Designing a minibinder against a bacterial SCP2 domain

The target is a bacterial SCP2 domain-containing protein, or possibly one domain of it. The site combines two helical stretches with the short strand and loops between them, offering hydrophobic side chains, polar groups and exposed backbone. All structures and binding effects described here are predictions, and none has been measured.

The target sequence is: MPAYLTPEWFSAADSALRADATLRTASLNSTLILQQTVRCDDETITWHIRLENGSVSLHVGAAENPTVAFSCDRSIADAIHIGLISAQAAFMSGNLQLGGDVSALISNGELFAGLGDALAALR

The starting binder, 72 residues long, is: GRKQREVAALIRRQAPRFSPLLRGLIEYLFEDIDSYPPESIQRGLRLVEREFGRDPAARRFIREARAILASR

Backbone model:
């Protein structure tokens, strides 16, 4: 299993997202750009996931106009990745910052859960 | 604790008045309310206020939830 947030992990995550039939079906009816930023000791790692036009893909780097953006410290990102805490719980505790269109987050809750499920295999 | 239980009861009591989006946000934020200290509940209320501060049902919920958090 590739280590979280390495180039190998990003490649595996992109492949997993593209292969997920449920997410692909959802992307026919929704357009969403989810950006994530993780603050590490030496750097900030940013990537975004695009759902649009029947396609789901992951891209390293910032999106120009993300729909929803999450940011947190590396330890929080690790904990979310392995399932110790949810992103919602991290937000409520002040450990995760949430930006962008919160209505889109709520309107697409099953889609966000599906993104998490697709990536859970990479733990 | 008592405050978390009272806010949870408030949510259940007022939920029929919430629009679908408002209800969705409140349920998402406060799903695990029993595990949150009051400052975390306040953080959730500030997000509801930011997103729905002009909605009368949201304003009522926020006012009553804040009163619970401020009680002794």
């Amino acid at each position: 299993m590739p280590a979280y947030l390495t180039p190998e992990w990003f490649s595996a995550a992109d492949s997993a997202l593209r292969a997920d039939a449920t997410l692909r079906t959802a992307s026919l009816n929704s357009t969403l750009i989810l950006q994530q930023t993780v603050r590490c000791d030496d750097e900030t790692i940013t990537w975004h996931i695009r759902l649009e036009n029947g396609s789901v893909s992951l891209h390293v780097g910032a999106a120009e106009n993300p729909t929803v953006a999450f940011s947190c410290d590396r330890s929080i990102a690790d904990a979310i990745h392995i399932g110790l805490i949810s992103a919602q719980a991290a937000f409520m505790s002040g450990n995760l910052q949430l930006g962008g269109d919160v209505s889109a987050l709520i309107s697409n809750g099953e889609l966000f859960a599906g993104l998490g499920d697709a990536l859970a295999a990479l733990r | 604790g008592r405050k978390q239980r009272e806010v949870a009861a408030l949510i259940r009591r007022q939920a029929p008045r919430f629009s679908p989006l408002l209800r969705g946000l409140i349920e998402y934020l406060f799903e695990d309310i029993d595990s949150y200290p009051p400052e975390s509940i306040q953080r959730g209320l500030r997000l509801v206020e930011r997103e729905f501060g002009r909605d009368p049902a949201a304003r009522r919920f926020i006012r009553e939830a804040r009163a619970i958090l401020a009680s002794r």

On the binder's second helix, L25 and Y28 rest against target I106, L29 against F91 and M92, and F30 against M92. Binder Y28, L29 and the loop residue Y36 hydrogen-bond with target Q88. On the third helix, binder S40, R43, L47 and E51 run along the target from M92 to V102. Each mutant is compared with the template, the best design up to that point.

What does R17D do in the binder's first helix, where R17 has no steady contact with the target? The change is predicted to improve binding and enters the template. D17 makes no lasting contact either, so any benefit is presumably indirect, perhaps through the binder's overall charge.

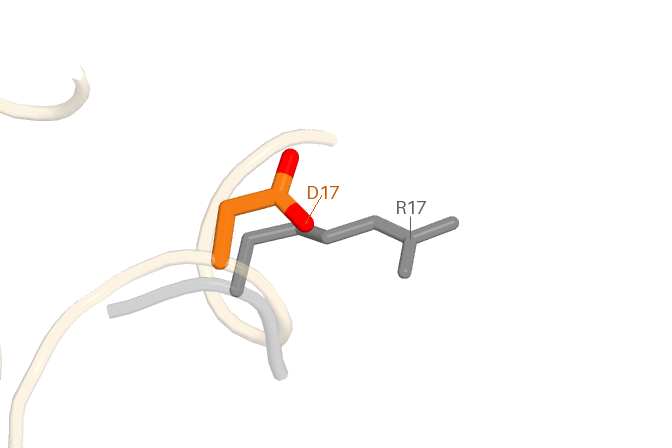
R17D, with no target residue near enough to draw; close-ups show the old side chain in gray, the new one in orange and target residues in blue. Here and below, any dashes link polar atoms that lie close in one sampled model; the description keeps to bonds found in a majority of the models.

How does S35K fare, replacing a binder loop serine that stays clear of the target? Predicted affinity is lower, and the template stands. K35 also stays clear, while binder L47 loses its packing on target V102 and binder E51 no longer lies near target D101. The contacts do not explain how the loop causes this.

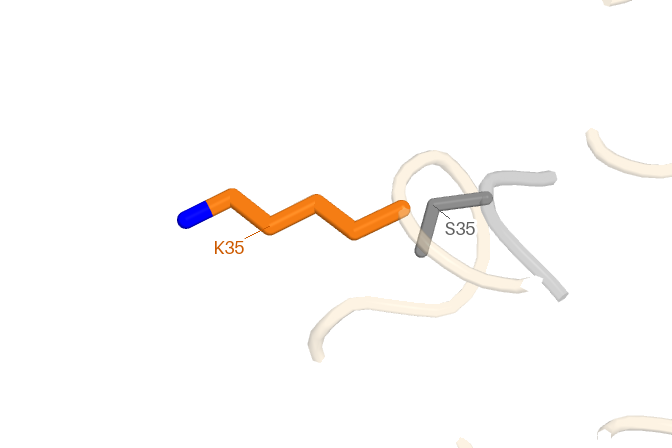
S35K, with no target residue within drawing range.

What follows from L47A, where the third-helix leucine lies against target F91 and V102? The mutant ranks lower and is set aside. It has no reliable modelled placement on the target. Alanine is probably too short to fill the space between these hydrophobic side chains.

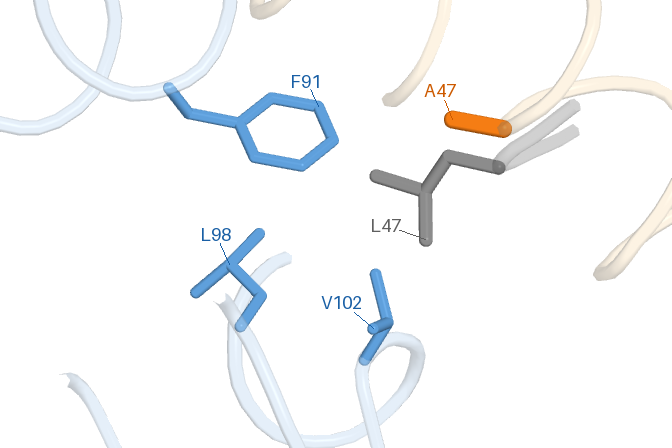
L47A beside target F91, L98 and V102.

What is the effect of L21E, at a second-helix leucine that leans on target S107? Predicted affinity is far lower, and the model cannot settle on a bound arrangement. A likely reason is that glutamate brings a charge, which prefers water, next to hydrophobic target I106. The template keeps L21.

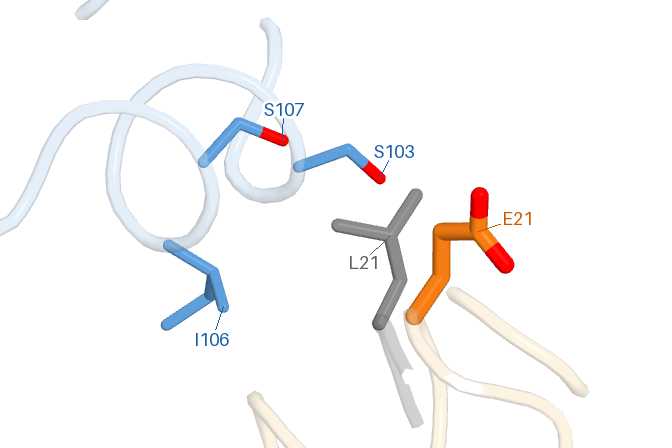
L21E beside target S103, I106 and S107.

What about E51D with F52M, in the third helix? Binder E51 packs on target V102 and sits near the like charge of D101, while binder F52 just brushes target S103. The pair is predicted to impair binding and is dropped. D51 only grazes G100, V102 and S103, and M52 holds no contact. Aspartate may keep the unwelcome charge while losing the reach to pack, though F52M could contribute too.

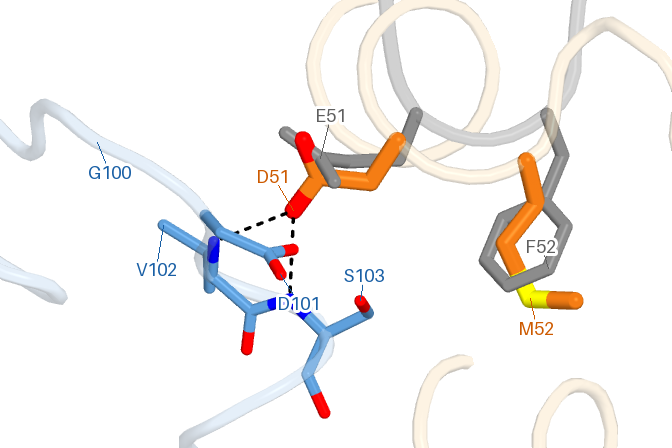
E51D and F52M with target G100, D101, V102 and S103.

How do Q42E and E51Q compare? Binder Q42 is out of contact, and E51 again lies on target V102 near D101. This mutant ranks higher and becomes the template. E42 makes no steady contact, but Q51 keeps the packing and hydrogen-bonds to D101, S103 and the backbone of V102. Glutamine has glutamate's length, carries no charge and can donate hydrogen bonds. That makes it the likelier source of the gain, although the changes are not tested separately.

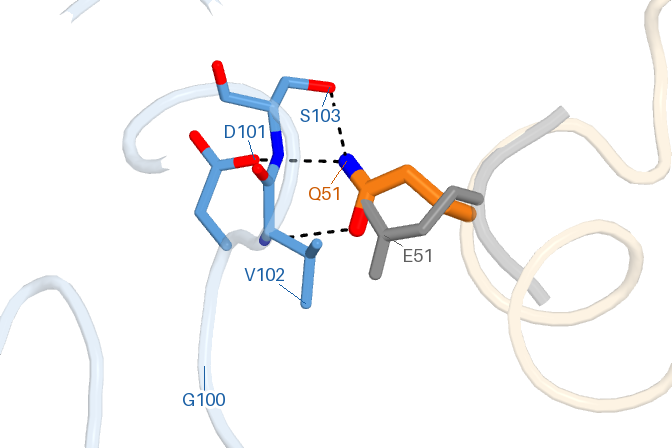
E51Q with target G100, D101, V102 and S103.

What happens with R43N and Q51W? Binder R43 lies along target F91 and G94 and bonds to the backbone of M92, while Q51 makes the bonds just described. By the model, the mutant is much less likely to bind, and it is discarded. No dependable pose emerges. Asparagine lacks arginine's reach, and tryptophan is bulky for glutamine's polar niche, so either could be responsible.

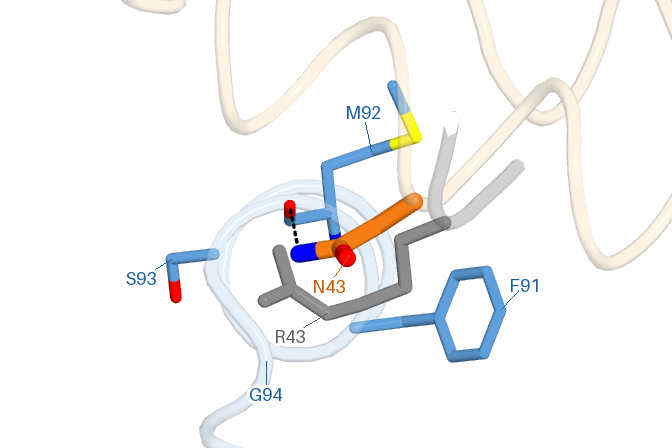
R43N with target F91, M92, S93 and G94.

Where do S40Q and R50S lead? Both residues hydrogen-bond to target backbone, binder S40 at M92 and binder R50 at L98 and G100. The mutant ranks far lower, leaving the template as it is. Q40 packs on M92 and S93 in place of the bond, and S50 loses contact. Binder R43 shifts its backbone bonding from M92 to F91 and L96, and Q51 loses its bonds to D101 and S103. The third helix seems to depend on side-chain lengths matched to the target's backbone, but the two changes cannot be separated.

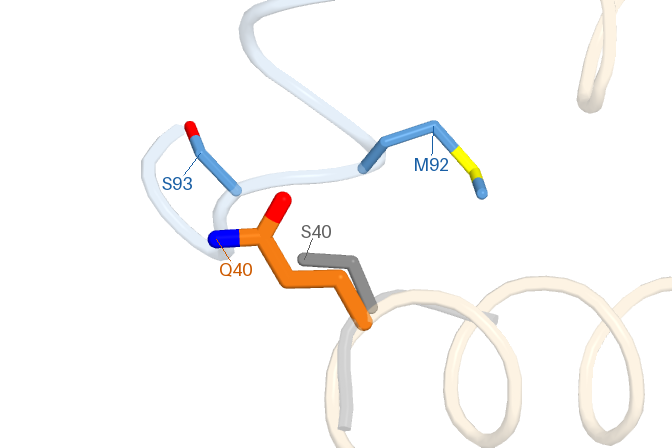
S40Q with target M92 and S93.

What comes of G24I, R43Q and Q51K together? Binder G24, in the second helix, scarcely meets target I106; R43 and Q51 hold their contacts around M92 and D101. Predicted affinity falls sharply, and none of the changes is kept. The model finds no convincing complex. Lysine might be expected to pair with D101, but it cannot accept hydrogen bonds as glutamine does. Crowding by I24 or the shorter reach of Q43 could equally explain the result.

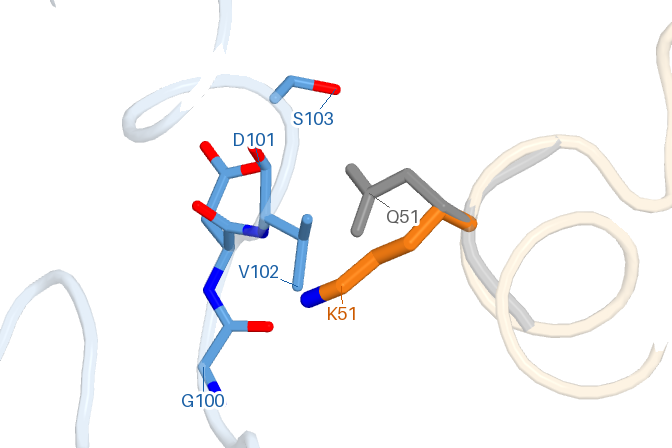
Q51K, with the mutant laid onto the earlier design's pose, beside target G100, D101, V102 and S103.

How does L21E behave alongside P37S and I62V? In this template binder L21 rests on target I106, while loop P37 and fourth-helix I62 have no steady contact. The combination is predicted to impair binding greatly and is not retained. None of the new residues holds a contact, and binder Q51 loses its bond to the backbone of V102. Since L21E alone also brings a large predicted loss, it is the main suspect.

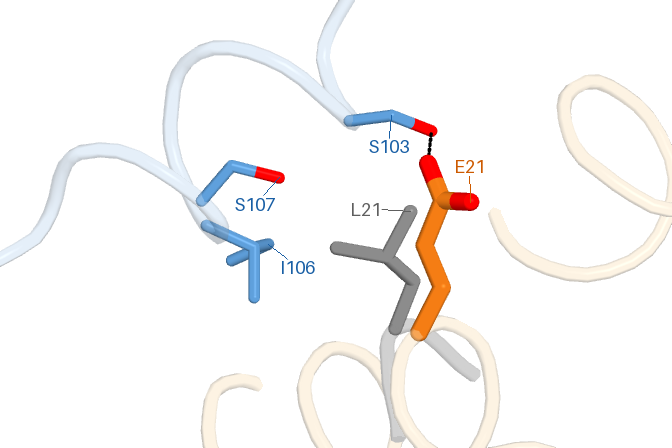
L21E with target S103, I106 and S107.

What does R72P do at the binder's last residue, which has no steady target contact? The mutant is more likely to bind, by the model, and takes over as the template. P72 is also out of contact, so the interface offers no explanation. Like R17D, the change removes a positive charge, which may or may not be the cause.

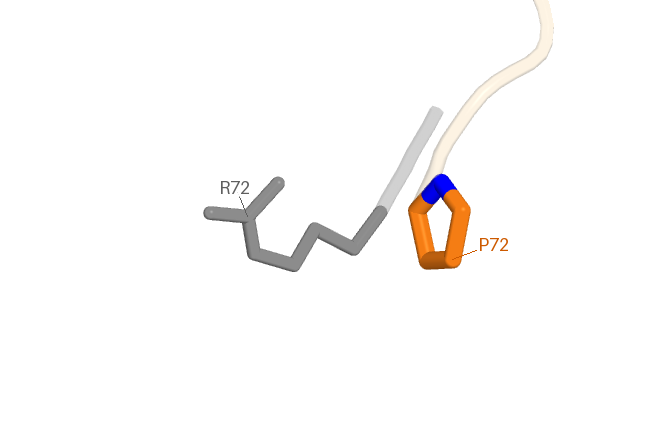
R72P, with no target residue close enough to show.

What is the result of V7I, E31S and P38D, at noncontacting positions in the binder's first, second and third helices? The mutant ranks about level with the template, which stays. The new residues form no steady contacts either, consistent with little net effect.

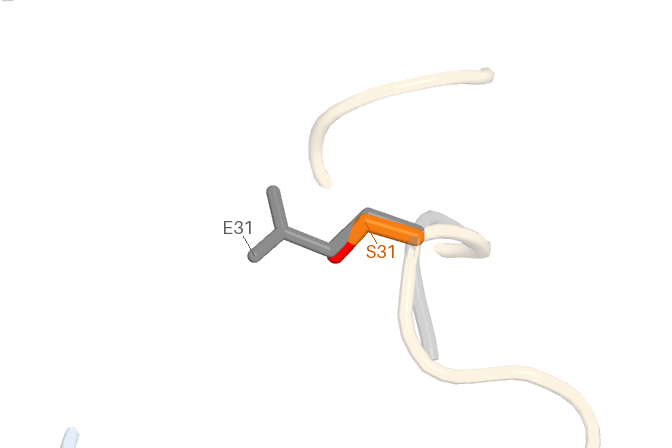
E31S, with no target residue near enough to draw.

And V7I by itself, where the valine is away from the interface? Predicted affinity is essentially unchanged, so the template remains. I7 also stays off the target, and its extra methylene group apparently matters little.

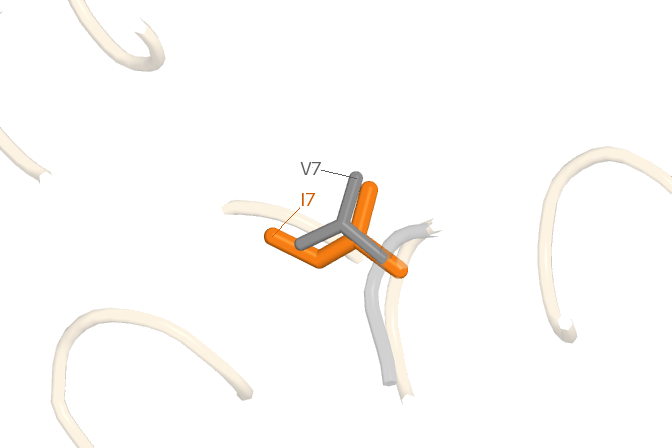
V7I, with no target residue within drawing range.

How do L25Y and Q51L fare? Binder L25 packs against target I106, and Q51 bonds to D101, V102 and S103. The mutant ranks much lower and is left behind. Its position on the target is uncertain. Leucine's side chain cannot make glutamine's hydrogen bonds, and tyrosine may be too large beside I106, but neither change is isolated.

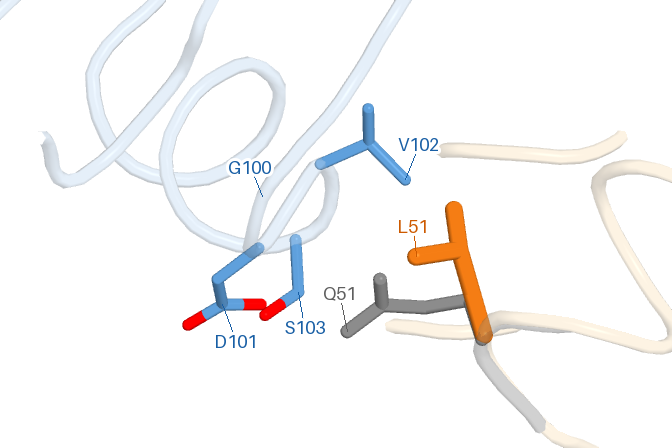
Q51L, with the mutant laid onto the earlier design's pose, beside target G100, D101, V102 and S103.

What happens when V7I, E31S and S35K are combined, all at binder positions without steady target contact? Predicted affinity is higher, and all three enter the template. The new side chains remain out of contact, leaving the gain unexplained. V7I alone is neutral and S35K alone ranks lower in an earlier template, so the effect may depend on the combination or the surrounding sequence.

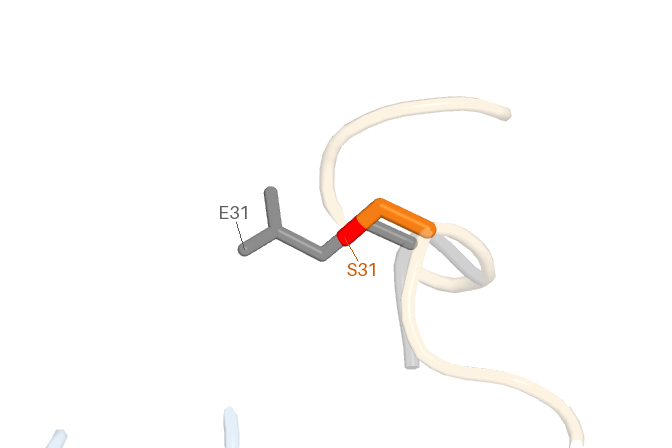
E31S, with no target residue close enough to show.

What do L21F, Y28V and Q51L do together? Binder L21 packs on target I106 and S107. Binder Y28 packs on Q88, L105 and I106 and has a backbone hydrogen bond with Q88, while Q51 keeps its polar contacts. The changes are predicted to impair binding severely and are dropped. No trustworthy pose is found. Plausibly valine cannot cover the surface that tyrosine does, leucine forfeits hydrogen bonds, or phenylalanine fits poorly; their shares are unknown.

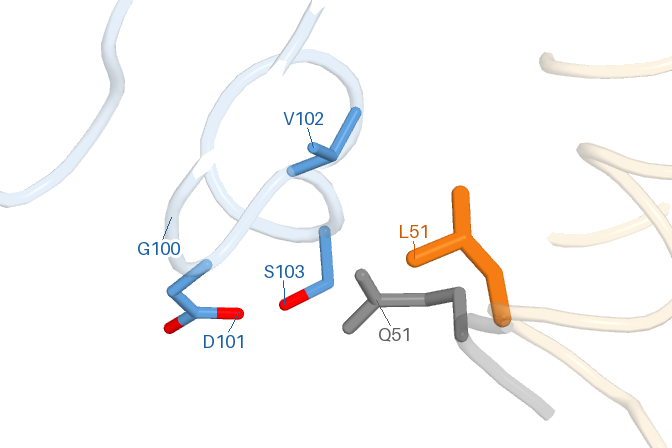
Q51L with target G100, D101, V102 and S103.

The best design overall carries V7I, R17D, E31S, S35K, Q42E, E51Q and R72P. It ranks far higher than the start, and its interface is predicted with confidence. Its sequence is: GRKQREIAALIRRQAPDFSPLLRGLIEYLFSDIDKYPPESIERGLRLVERQFGRDPAARRFIREARAILASP

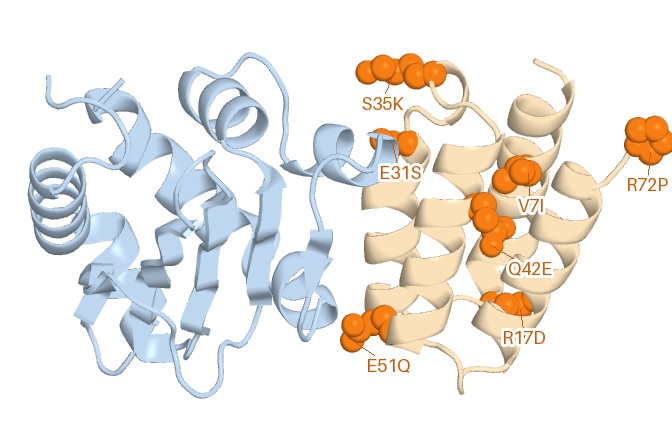
The final complex, with the target in pale blue, the binder in pale orange and side chains that differ from the start as orange spheres.

The predictions favor hydrophobic cover for target F91, M92, V102 and I106. The binder supplies it through leucines at 21, 25, 29 and 47 and aromatic rings at 28, 30 and 36, with Y28, L29 and Y36 also bonding to target Q88. The evidence is most direct for L21 and L47, each changed alone; L29, F30 and Y36 are never varied.

They also favor polar side chains of suitable reach: a short serine at binder position 40, long arginines at 43 and 50 for the target's backbone, and a neutral glutamine at 51 for target D101, V102 and S103. They disfavor a negative charge at 21 and a small residue at 47. Every mutant that shortens R43 or R50 or replaces Q51 ranks far lower, though always with other changes present. Positions away from the interface can raise or lower predicted affinity, and are best judged in the sequence that will carry them.